Mutating a minibinder against a Richelia sinica WD-40 repeat-containing protein

The target was a WD-40 repeat-containing protein from Richelia sinica, possibly a single domain of it: MYENTGFFMTTYSATSDWQVNNSLSLHRLERAIAVAGQEFSLILACCNSIPKQQQITTLLTTSSTLDIQAVNLSPETTTLYTTINDLLGQTQPAALIINGLEAVVEINQLLLSTNFIRNEFPKRFHCPIVLWVNDEILTKLVWLAPDLKNWAATTIRFELPAIQPVCLGT

The starting design was an 82-residue minibinder: ESLIVAEMKVMAQFLKDRGFEVGEKLFRIAYREKFTGESFEEYFKLFEKEYREIKERKLVSDDLIKEMGKFYDRLKEVRAAQ

In silico complex, binder last:
């Protein structure tokens, strides 16, 4: 894996490796949503780029035949369940995608709250919920919301392009 | 901020949201600028009384009562470690 271009190009091996991985991950995410049917499930999607998370979310909400709704958390959010429930009222979408955990000021309180009240999710929501995370938040889930984390069978990862090489001067 | 204080804030917010009057008191204690051992004891006594009533009268679902019990056990552990 990698390419030999002068000095310093550290890349995924073929120029499309990260693109192929992300196409597979997108397919896995689409399938996880479709297979869930009208049952609650928690899907963790991990990407360390907020723009990429938003790009994928927009793709899913605009290109799918399912009613997929996106929720963007505000920085002052302290409760996940109540926030989603208040936004949705009585509606039942076919899937929910949650963005904005990285911006939450009191992220530890939000995660602890979510773990505490986790059993309310399957009572209210009869659809998959996709939770966008980055590596930092995924680590916090292990410590602060382990029971919630255990509900997710796998984490679907999206990669970023390799860092562009630094050209040797002169 | 210690993990137990963060959990105390979560519980206070939950009780506030569900309309329990004690929730406001617990919230003010948990968010004090200076959280002391006296603050912990004040919170503990108020929470213990309300938890026993909630559990006895089943004022929230059984699974929430179970989670509140785990929190109560943690409070007892912290108190005993003083």

All structures and binding outcomes here were predicted computationally, and none was measured in an experiment.

The binder with Y31K was predicted to bind less avidly than the starting design. Y31, in the binder's helix 2, had hydrogen-bonded to target Q109, whereas lysine found no lasting partner. The rigid ring probably positioned a polar group as a flexible chain could not. The starting design remained the current lead.

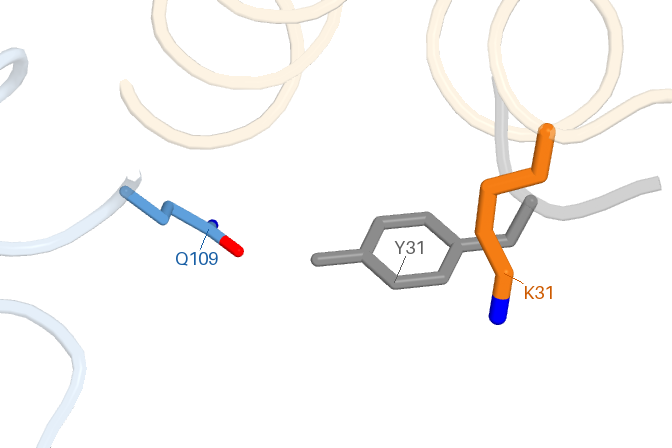
Y31K beside target Q109, with the old side chain in gray, the new one in orange and the target in blue. The close-ups each come from a single predicted structure, whose polar contacts are dashed; the text goes by what most predictions agree on, which may be fewer bonds.

In the predictions, the F14Y+L64I variant performed worse than the current lead. In helix 1, Y14 kept the phenylalanine's contact with target F116 and added I117, while in helix 4, I64 lay against both, as leucine had. An added contact thus did not guarantee a better fit, although neither mutation could be blamed alone.

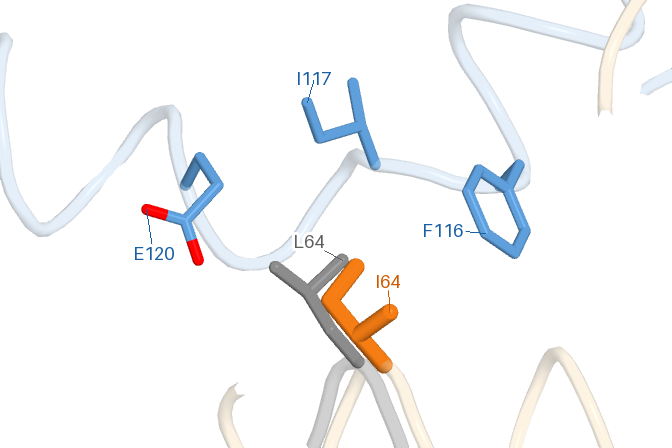
L64I with target F116, I117 and E120.

Mutated by Y31N+M68L, the binder was expected to bind far less strongly. The short asparagine lost the hydrogen bond to target Q109, while L68 in helix 4 still rested on target F116. The lost bond echoed Y31K, but reshaping position 68 may also have contributed.

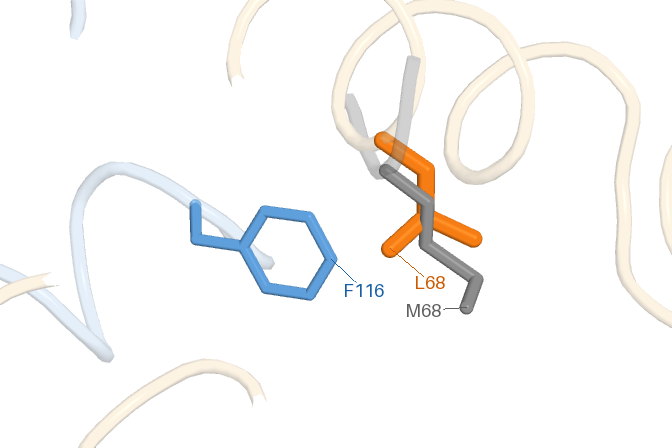
M68L with target F116.

With R74S engineered in, the binder was modelled as a looser partner. Neither arginine nor serine at this helix 4 position made a lasting contact with the target, so the contacts did not explain the result.

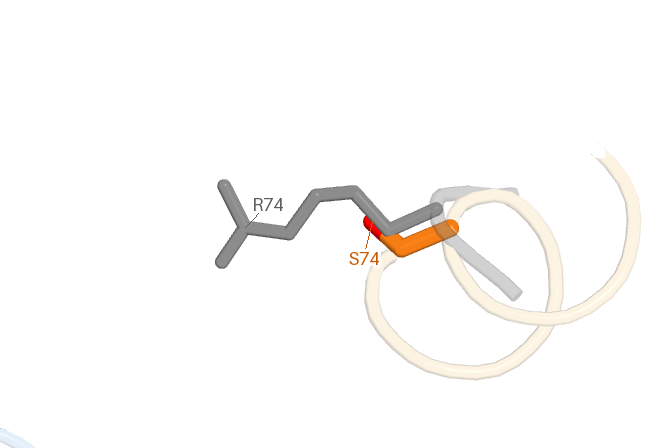
R74S, with no target residue near enough to draw.

The binder bearing E7Q+Q13E was predicted to underperform the current lead. In helix 1, Q7 stayed against target L112, and position 13 exchanged a glancing touch on target T79 for a hydrogen bond to Q109. These contacts offered no clear reason for the decline, and the new bond was not enough to make the pair useful.

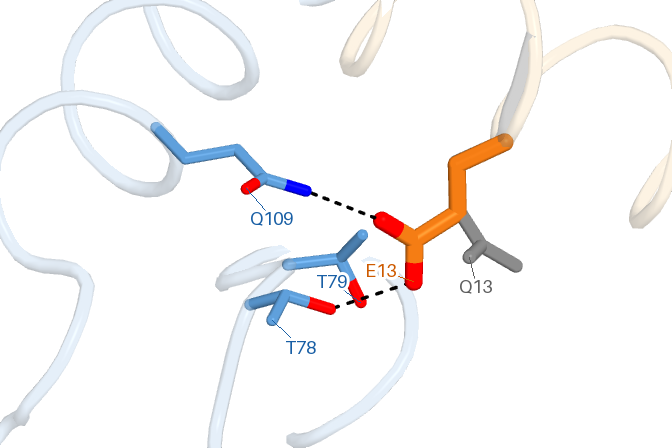
Q13E with target T78, T79 and Q109.

Given D63Y, predicted binding dropped sharply. D63 in helix 4 had leaned on target N119 and formed a salt bridge with K123, despite sitting near the like-charged E120. The variant could not be placed reliably on the target, so its contacts were unknown. A bulky, neutral ring plausibly suited this polar patch poorly.

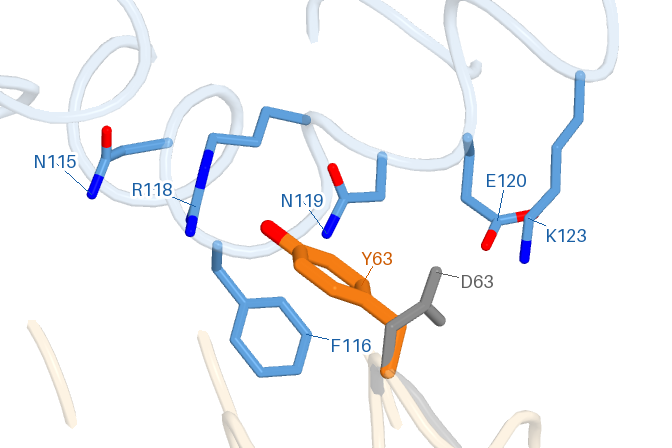
D63Y laid onto the earlier design's pose, with target N115, F116, R118, N119, E120 and K123.

The binder with D63G was expected to bind far less avidly than the current lead. Glycine gave up the contacts with target N119 and K123, and it also tends to destabilize helices. Excess bulk was therefore unlikely to be the only way to harm this position.

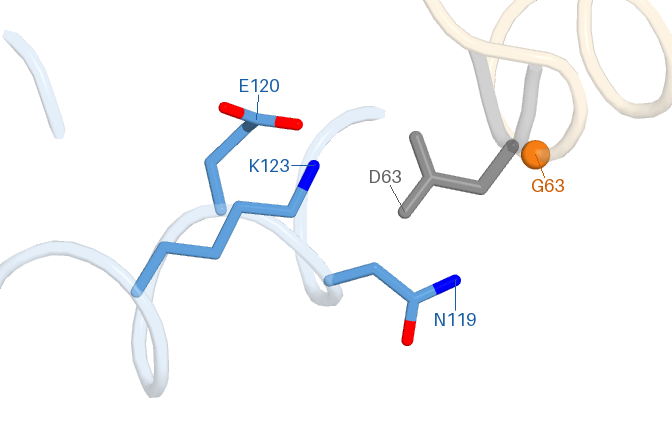
D63G with target N119, E120 and K123.

Against the target, the F14Y+K66R variant was computed to perform worse than the current lead. Y14 still met target F116, and position 66 in helix 4 had no persistent contact before or after. Both variants containing F14Y had now fallen behind, hinting that a hydroxyl was unwelcome on this hydrophobic surface, though neither tested it alone.

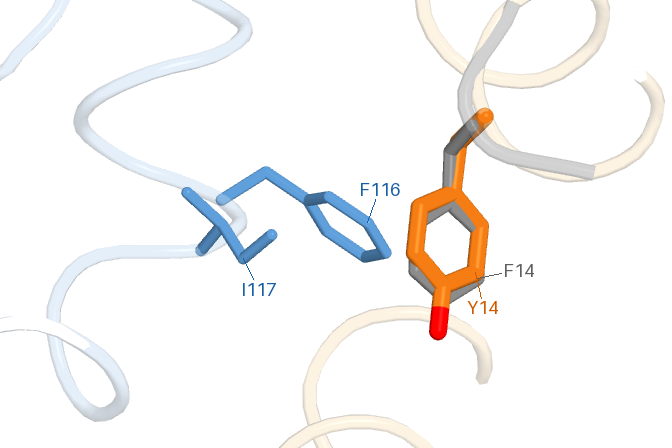
F14Y with target F116 and I117.

Once mutated by D62G+L64I, the binder was predicted to bind far less strongly. D62 had made no stable target contact, L64 had covered target F116 and I117, and the variant's placement was uncertain. Glycine and beta-branched isoleucine both favor helices less than the residues they replaced, so together they may have unsettled helix 4.

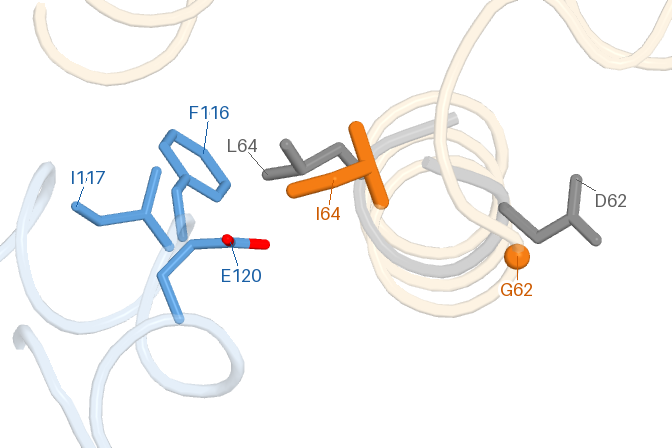
D62G+L64I with target F116, I117 and E120.

Introducing K70I made the binder a much looser partner in the model. K70 in helix 4 had sat near the similarly positive target R118, and isoleucine made no lasting contact. Removing an apparent repulsion might have been expected to help, so the contacts left this loss unexplained.

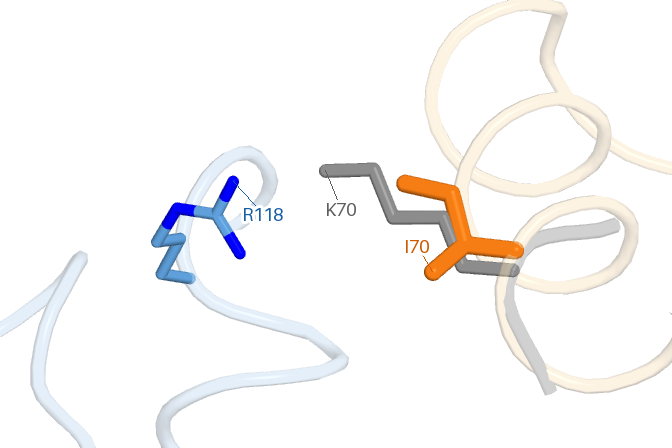
K70I with target R118.

The binder bearing M68I underperformed the current lead in the predictions. Both side chains reached target F116 from helix 4. Flexible, unbranched methionine may have followed the aromatic ring more closely than isoleucine could, which would also fit the earlier variant containing M68L.

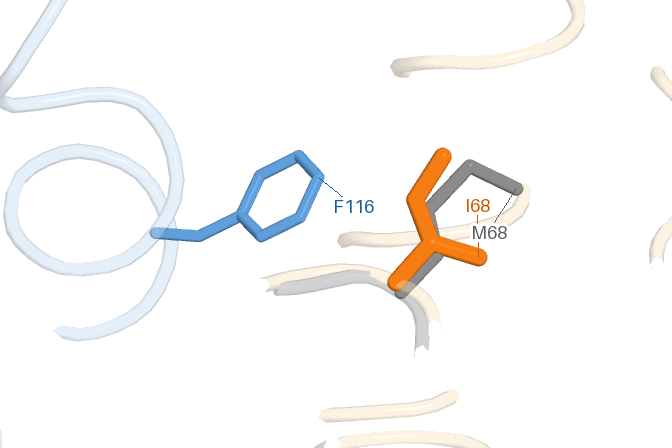
M68I with target F116.

With L64F, computed binding fell steeply. Leucine had nestled against target F116 and I117, whereas the variant had no dependable bound arrangement. Phenylalanine preserved the hydrophobic character but was perhaps too large for the space.

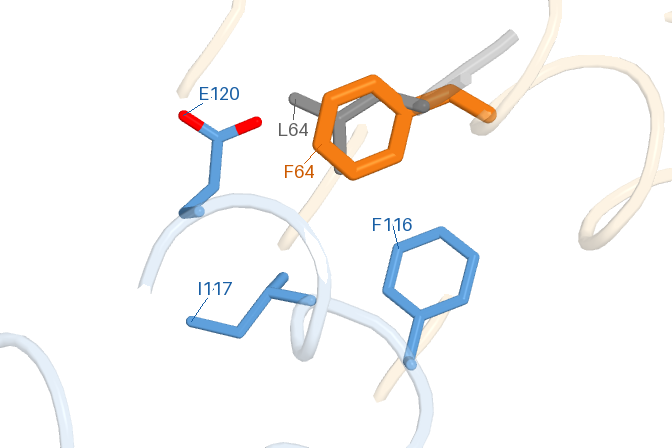
L64F with target F116, I117 and E120.

The binder with E67D was predicted to bind much less avidly than the current lead. Aspartate at this helix 4 position kept the contact with target F116 and the salt bridge to R118. However, binder D63 lost its salt bridge to target K123, left the vicinity of E120 and gained a hydrogen bond to N119. Reaching R118 with a shorter side chain may have shifted the helix.

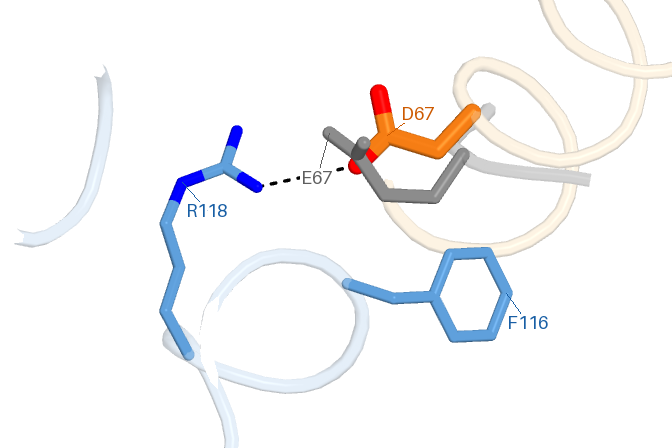
E67D with target F116 and R118.

As modelled, the D63E variant performed worse than the current lead. Glutamate retained the contact with target N119 and the salt bridge to K123, and no longer sat near E120. The loss was smaller than with tyrosine or glycine, suggesting that an acid suited this position and that aspartate's length fitted best.

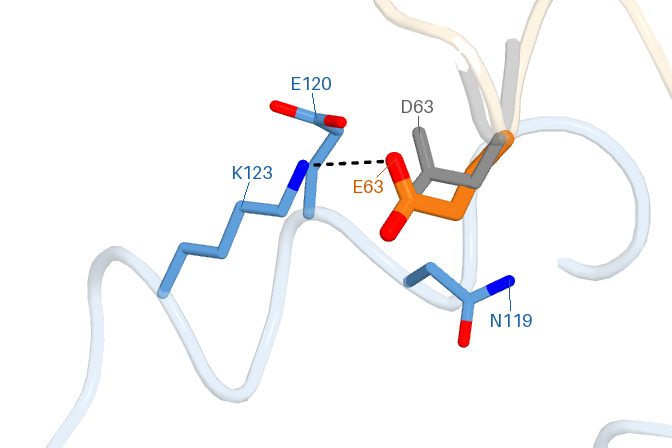
D63E with target N119, E120 and K123.

Mutated by A6V+E7F, the binder was expected to bind more strongly. In helix 1, A6 had only grazed target L112, while valine settled against both Q109 and L112. E7 had rested on L112, whereas phenylalanine lightly brushed L112 and F116. Binder D17 also gained a hydrogen bond to target T82. More nonpolar surface and less charge probably suited this hydrophobic patch, although the credit could not be divided between the mutations. This variant became the current lead.

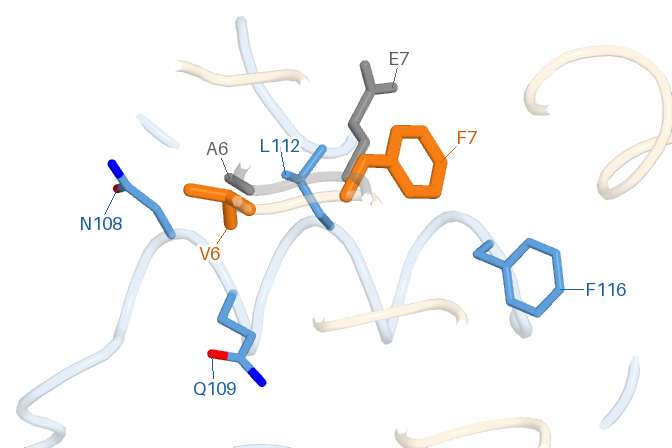
A6V+E7F with target N108, Q109, L112 and F116.

With E67Y engineered into the current lead, the target was predicted to find it a far looser partner. Glutamate had lain against target F116 and paired with R118, but no reliable placement emerged for the variant. Together with E67D, this suggested that position 67 needed both glutamate's charge and its reach.

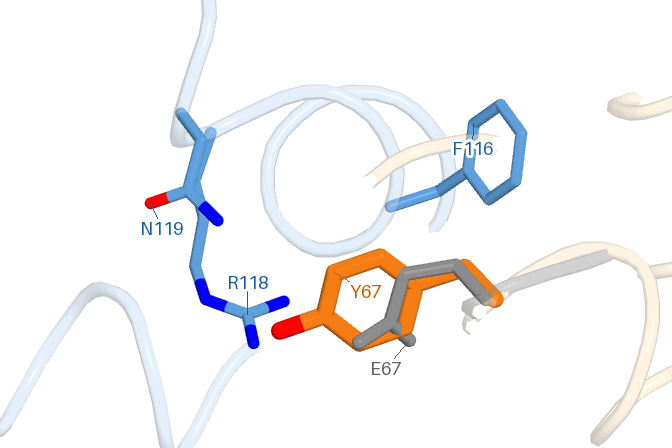
E67Y laid onto the earlier design's pose, with target F116, R118 and N119.

The binder bearing F7E+K9L was computed to underperform the current lead by a wide margin. The restored E7 lay against target L112 again, and L9 in helix 1 only skimmed target Q109, as lysine had. Elsewhere, the hydrogen bonds from binder D17 to target T82 and from binder Y31 to target Q109 disappeared, as did a like-charge approach between binder E1 and target E106. The lost bonds may have mattered, but neither mutation was isolated, and neither was kept.

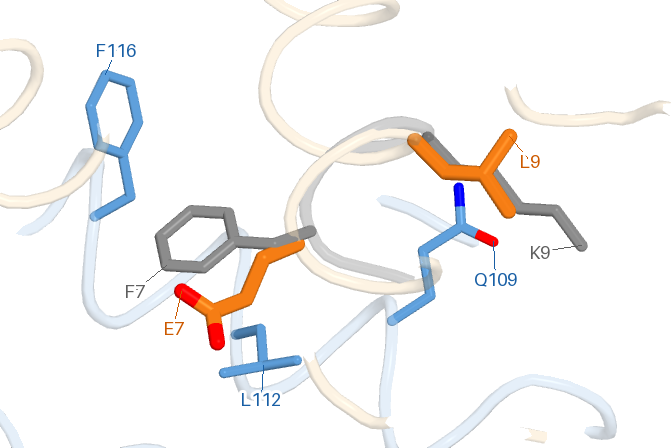
F7E+K9L with target Q109, L112 and F116.

Given M11V, predicted binding rose. Valine in helix 1 kept methionine's contact with target F116, and binder L3 newly reached target L144. Meanwhile, binder D63 lost its salt bridge to target K123, and binder L64 lost contact with F116. The smaller side chain may have let the binder settle differently, with benefits that outweighed those losses. The mutation was carried forward.

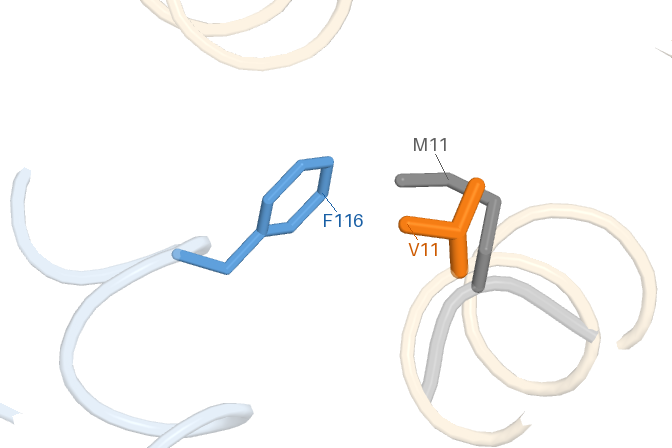
M11V with target F116.

The best design overall carried A6V+E7F+M11V, had a confidently modelled interface and was predicted to bind far better than the start. Its sequence was: ESLIVVFMKVVAQFLKDRGFEVGEKLFRIAYREKFTGESFEEYFKLFEKEYREIKERKLVSDDLIKEMGKFYDRLKEVRAAQ

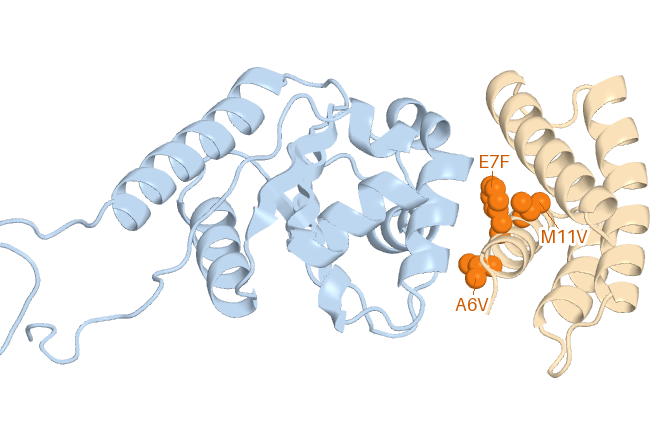
The whole final complex, with the target in pale blue, the binder in pale orange and the side chains that differ from the start as orange spheres.

Taken together, the predictions favored a binder that covered target L112, F116 and I117 with closely fitting nonpolar side chains. In the best design, helix 1 supplied L3, V6 and V10 around target L112, and F7, V11 and F14 around target F116. Helix 4 added M68 against target F116 and L64 against I117. Both gains came from helix 1, with compact valines at positions 6 and 11 and an aromatic ring at 7.

Around that core, the predictions favored binder tyrosine at 31 for target Q109, aspartate at 63 beside target N119, and glutamate at 67 for target R118. Binder R18 also paired with target E120 in the final model, though it was never varied, while the salt bridge to target K123 appeared dispensable. The changes to avoid were replacing Y31, D63 or E67, enlarging L64, branching position 68 and, less certainly, adding a hydroxyl at 14. Every variant that altered helix 4 was predicted to bind worse, so even K70 and R74, which made no obviously helpful contact, were best left alone.